# Shaping a nanobody against a HicB antitoxin

A histidine sits on a helix among leucine and isoleucine side chains, offering a binder both a ring to lean on and a hydrogen-bond partner. It belongs to our target, a bacterial HicB family antitoxin from a type II toxin-antitoxin system.

The target sequence: MDFYTTVLRKSGDYWVALCLENGLVGQGDTKDEAIRKLKEAIESFEEELEKDSDVYSAPISIKELHEFLTVEGKEPISEEYELRAVHA

The starting binder, a 120-residue nanobody: DVQLVESGGGLVQAGGSLRLSCAASGFTFEDVLDYWGRQAPGKGREWVSFILVEIGTPAYASSVKGRFTISRDNAKNTLYLQMNNLKPEDTALYYCAKLSLSGGTLRLSWGQGTQVTVSS

Numbering runs sequentially along each chain, without an antibody scheme, which makes that histidine the target's H66. All mutations are in the binder. Every structure and binding effect here is computed, and none is measured.

## 1. E54T

Q: In CDR2, E54 grazes target I62 and H66. Does E54T give the target a stronger partner than the starting design?

A: Yes, a stronger one is predicted, and it becomes the running best. T54 only brushes H66, so the gain may come from shedding a long, charged side chain beside the helix.

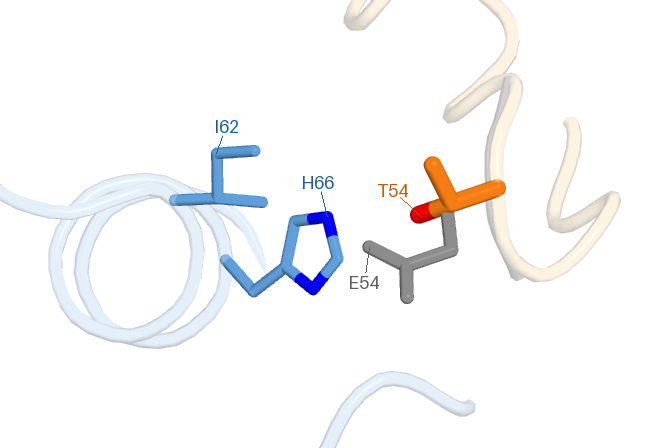
E54T near target I62 and H66, with the old side chain gray, the new one orange and target residues blue. Throughout, dashed lines are the polar contacts of just the one model drawn; some don't hold up in repeat predictions, and the text doesn't count them.

## 2. T105Q and L108A

Q: In CDR3, T105 has no lasting contact, while L108 rests on target T5. With T105Q and L108A, does the binder become less sticky?

A: No, it is modelled as stickier, and both mutations carry forward. Q105 meets target P59, and A108 mostly withdraws from T5. Elsewhere, binder L52 and L99 reach target L69 and L83 respectively, and the backbone of binder R45 hydrogen-bonds to target K31. The interface may be settling differently, but neither mutation can take sole credit.

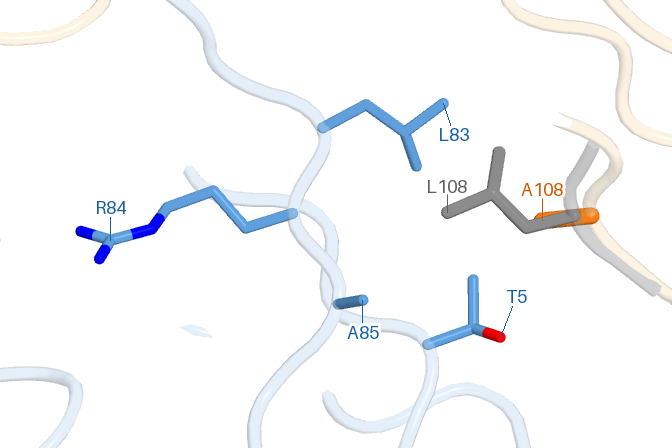
L108A beside target T5, L83, R84 and A85.

## 3. E30M and L99R

Q: E30 in CDR1 skims target I62, and L99 in CDR3 sits against target L20 and L83. Which way does affinity move with E30M and L99R?

A: Sharply downward in the prediction, with no reliable binding pose. A charged arginine between two leucines is a plausible cause, though E30M may contribute.

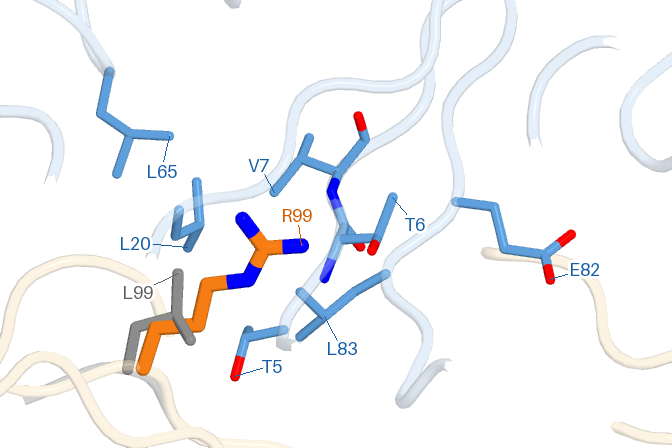
L99R laid onto the earlier pose, near target L20, L65 and L83.

## 4. L52K

Q: L52 in CDR2 lies against target H66 and L69. Does the L52K variant retain less affinity than the running best?

A: Yes, far less is predicted, and the binder cannot be placed with confidence. Lysine's charged tip probably suits this partly greasy helix face poorly.

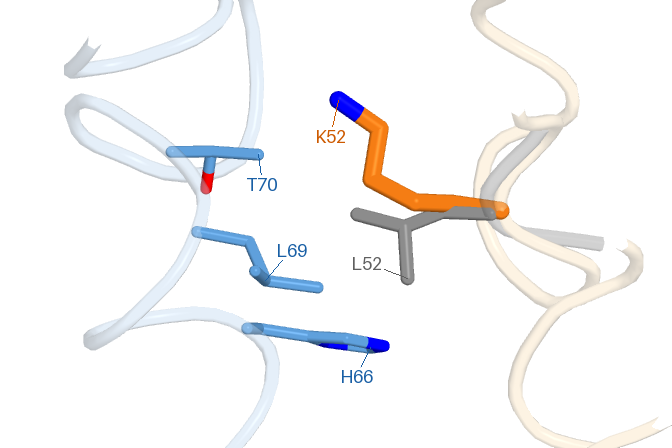
L52K overlaid on the earlier pose, beside target H66, L69 and T70.

## 5. L52D and T54E

Q: L52 contacts target H66 and L69, and in the running best T54 now hydrogen-bonds to H66. Do L52D and T54E make a stronger partner?

A: No, the computed partner is weaker. D52 touches and hydrogen-bonds to H66 but misses L69, while E54 only grazes H66. Lost hydrophobic contact may matter, as may the return of the less favored glutamate at 54.

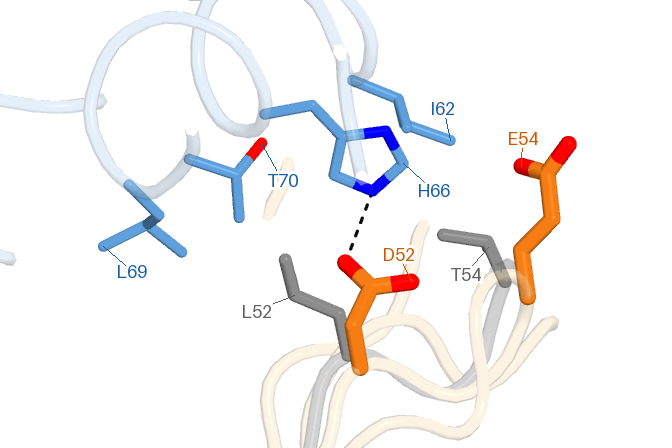
L52D and T54E with target I62, H66, L69 and T70.

## 6. I55Q

Q: I55 in CDR2 leans on target H66 and G73. Does I55Q make the binder less sticky?

A: No, it is predicted to be about equally sticky, and the running best keeps I55. Q55 holds on to G73 alone. Binder L52 loses target L69, binder L106 loses target L20, and the hydrogen bond from T54 disappears. The contacts do not explain why these losses cost so little.

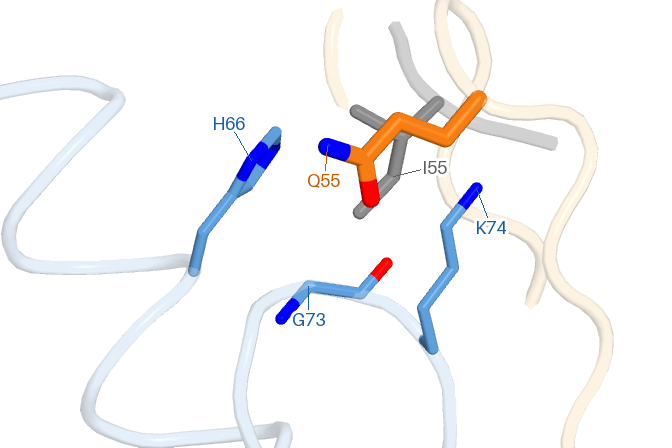
I55Q near target H66, G73 and K74.

## 7. A59S

Q: A59 in CDR2 nestles against P76 in a target loop. Where does affinity go with A59S?

A: Downward, by the computation. S59 makes only glancing contact with P76, suggesting that the proline ring prefers a plain methyl group to a polar hydroxyl.

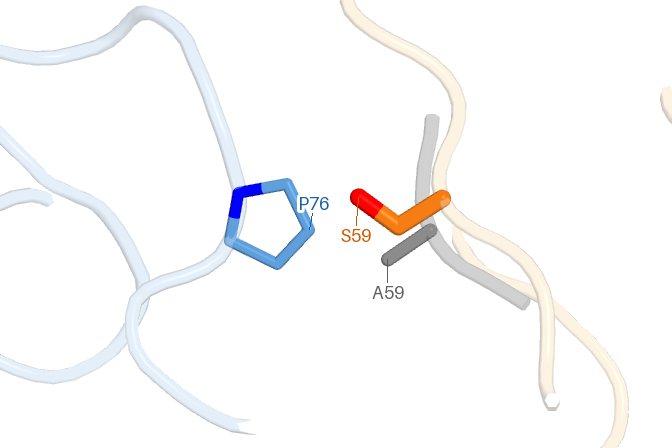
A59S next to target P76.

## 8. Q105V

Q: Q105 in CDR3 rests on target P59. Does the Q105V variant retain less affinity than the running best?

A: No, it is predicted to hold more, and it becomes the running best. V105 stays on P59, and binder L106 gains target I60, although binder L52 slips off target L69. Compact, nonpolar valine likely matches the proline ring better than glutamine does.

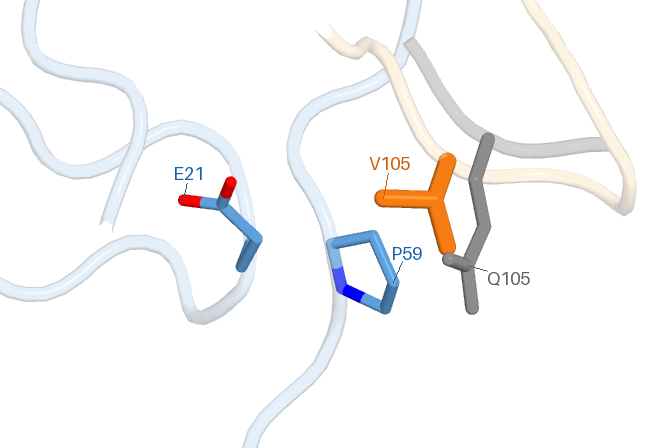
Q105V beside target E21 and P59.

## 9. L52Y

Q: L52 now presses on target H66 alone. Does L52Y give the target a stronger partner?

A: No, a much weaker one is expected, and no dependable pose emerges. The aromatic ring may be too bulky for the space against the helix.

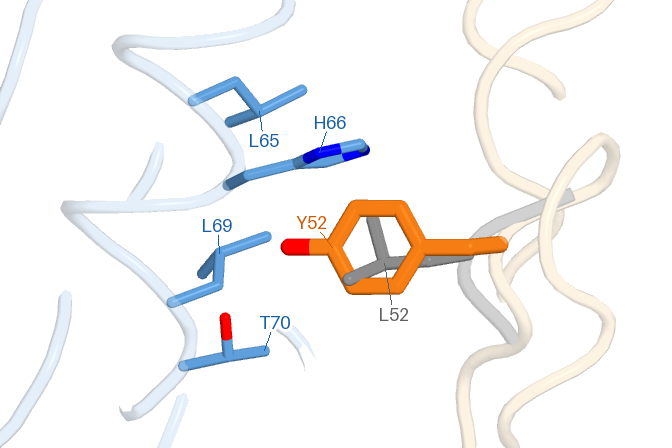
L52Y with target L65, H66, L69 and T70.

## 10. L99D

Q: L99 bridges target L20 and L83. With L99D, does the binder become less sticky?

A: Yes, far less sticky in the model, which finds no convincing way to dock it. Burying aspartate among leucines is probably costly. The earlier variant containing arginine fits the same reading, that this patch resists charge of either sign.

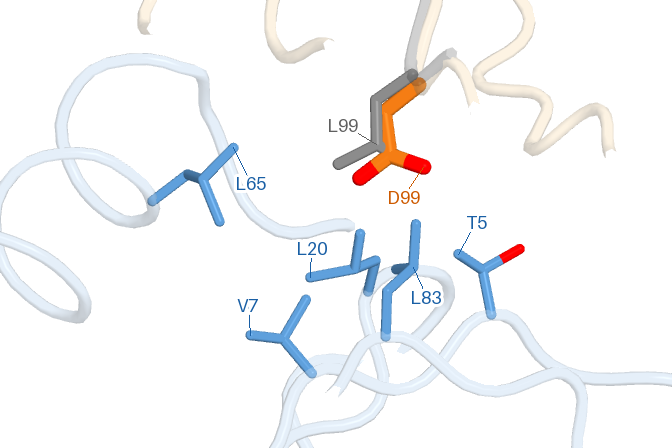
L99D laid onto the earlier pose, among target T5, V7, L20, L65 and L83.

## 11. L52T

Q: L52 sits against target H66. Which direction does affinity move with L52T?

A: Predicted affinity falls steeply, and the pose is uncertain. Threonine may be too short and polar to replace leucine. All the substitutions so far suggest that leucine's shape and greasiness both matter, though why the aspartate variant suffers less is unclear.

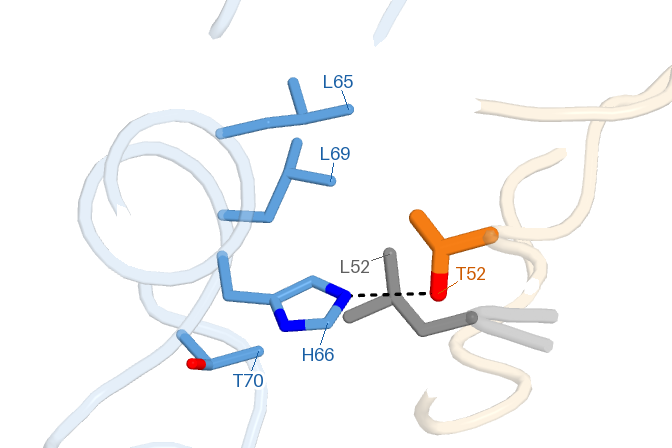
L52T near target L65, H66, L69 and T70.

## 12. T57W

Q: T57 in CDR2 hydrogen-bonds to the backbone of target G73. Does the T57W variant retain less affinity?

A: Yes, it is computed to retain less. W57 lies against target K74 and E75, but the hydrogen bond is gone and binder I55 leaves target H66. The new surface contact apparently fails to repay those losses.

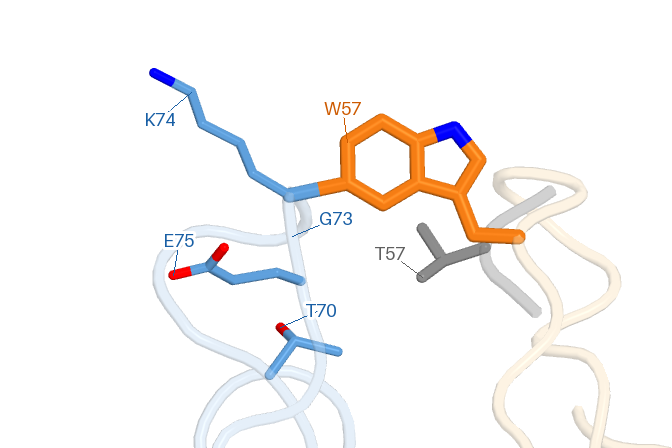
T57W with target T70, G73, K74 and E75.

## 13. E30Y

Q: E30 in CDR1 only just reaches target I62. Does E30Y make a stronger partner than the running best?

A: No, the prediction is a far weaker one. Y30 finds no stable contact, while binder L101 and L106 lose target I62 and I60 respectively. An indirect disturbance of CDR3 is possible, but the contacts at position 30 do not explain so large a drop.

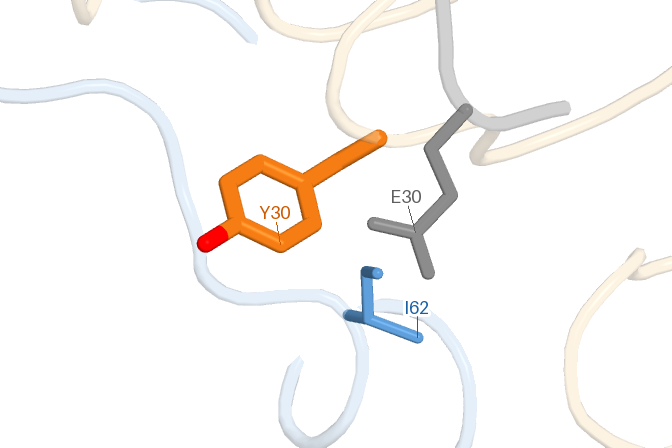
E30Y and target I62.

## 14. Y35M

Q: Y35 in CDR1 lies on target strand residues E82 and L83 and hydrogen-bonds to the L83 backbone. Does Y35M leave the binder less sticky?

A: Yes, less sticky as modelled. M35 keeps its L83 contact but loses E82 and the hydrogen bond. Binder T57 and A108 pick up target K74 and L83 respectively, while binder L106 loses target I60. Tyrosine's combination of ring and hydroxyl seems to suit this strand.

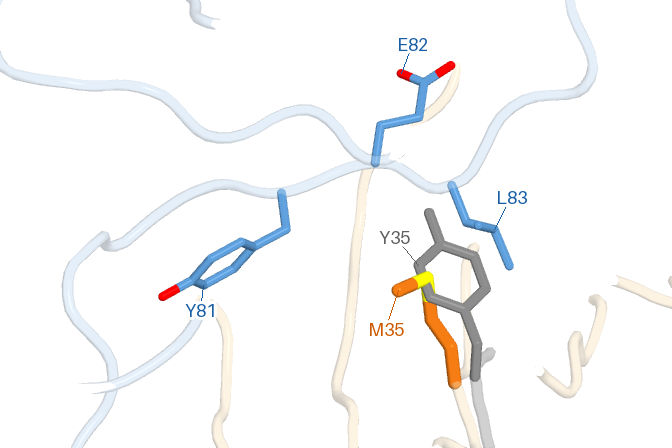
Y35M against target Y81, E82 and L83.

## 15. T54W

Q: T54 shares a hydrogen bond with target H66. Which way does T54W move affinity?

A: Far downward, the prediction says. W54 covers target I62 and H66 without that bond. Binder F50 loses target L69, binder T57 its bond to target G73, and binder L106 its contact with target I60. The large ring may wedge CDR2 away from its seat.

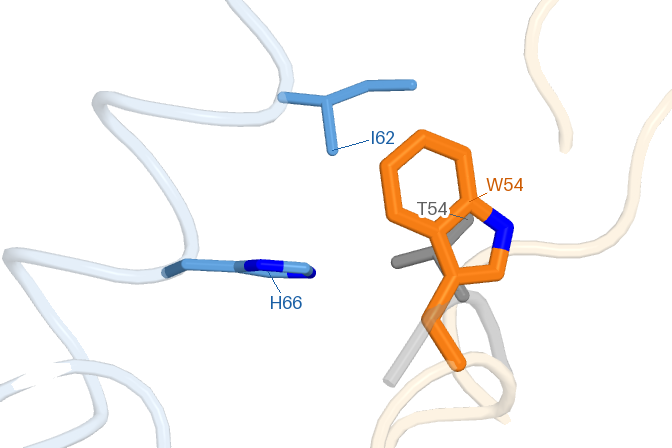
T54W beside target I62 and H66.

## 16. L33P

Q: L33 in CDR1 lightly brushes target L69. Does the L33P variant retain less affinity?

A: Yes, much less is expected, with no trustworthy pose. So faint a contact hardly accounts for that. Proline restricts the backbone and removes an amide hydrogen, so it may distort the binder itself.

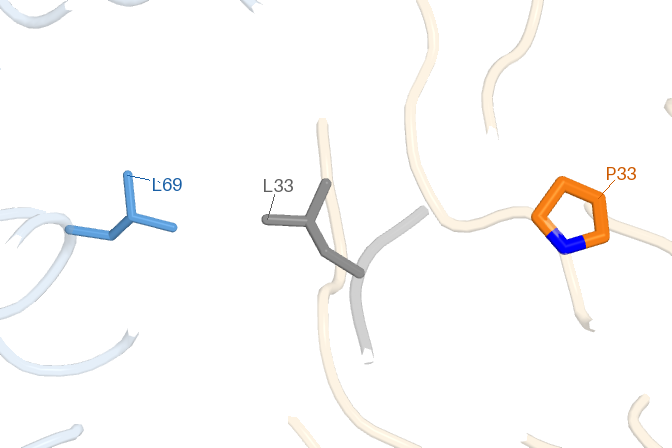
L33P superimposed on the earlier pose, near target L69.

## 17. V32Y

Q: V32 in CDR1 tucks against target I62. Does V32Y give the target a stronger partner?

A: No, a far weaker one is predicted. Y32 still meets I62, but binder L106 loses target I60. Crowding by the larger ring is plausible, though the contacts explain little of the drop.

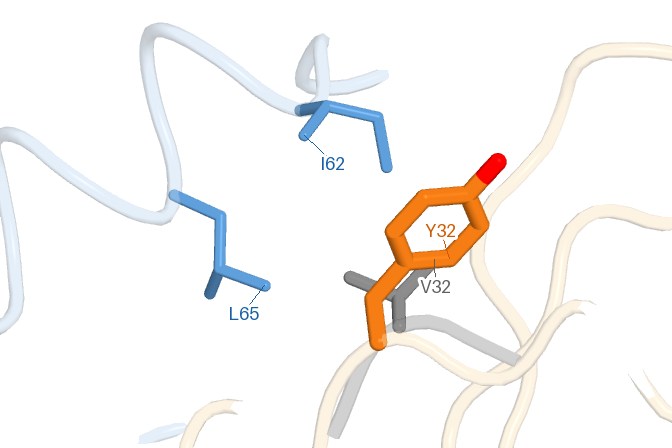
V32Y with target I62 and L65.

## The overall best design

Variant 8 is the overall best. It carries E54T, T105V (by way of glutamine) and L108A, and it is predicted to bind far better than the start, with a confidently modelled interface.

Its sequence: DVQLVESGGGLVQAGGSLRLSCAASGFTFEDVLDYWGRQAPGKGREWVSFILVTIGTPAYASSVKGRFTISRDNAKNTLYLQMNNLKPEDTALYYCAKLSLSGGVLRASWGQGTQVTVSS

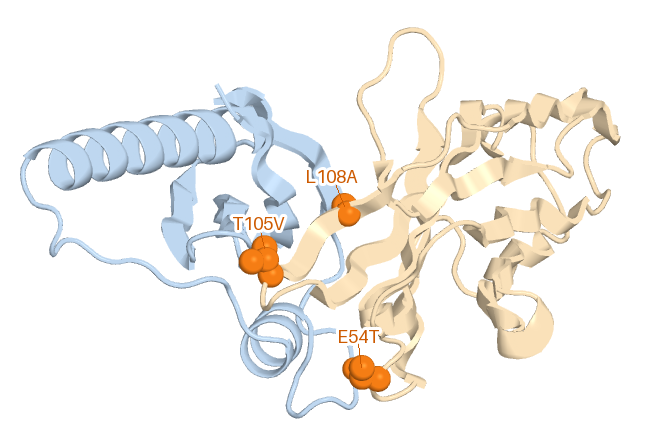
The final complex, with the target pale blue, the binder pale orange and side chains that differ from the start as orange spheres.

## What this target wants

The predictions favor nonpolar side chains of modest size on the target's greasy spots: binder L99 on target L20 and L83, binder L52 on target H66, and binder V32 on target I62. Binder A59 and V105 suit the target prolines P76 and P59 respectively. Binder W47, F50, L101, L106 and W110 complete the hydrophobic surface, though no variant tests them.

The favored polar groups make specific hydrogen bonds: binder T54 to target H66, and binder T57 and Y35 to the target backbone at G73 and L83. Binder position 55 accepts either isoleucine or glutamine.

On the binder, the predictions argue against charge at 52 or 99, threonine at 52, serine at 59, proline at 33, and large aromatic rings at 30, 32, 52, 54 or 57. They favor a close fit over added bulk, even at positions that scarcely reach the target.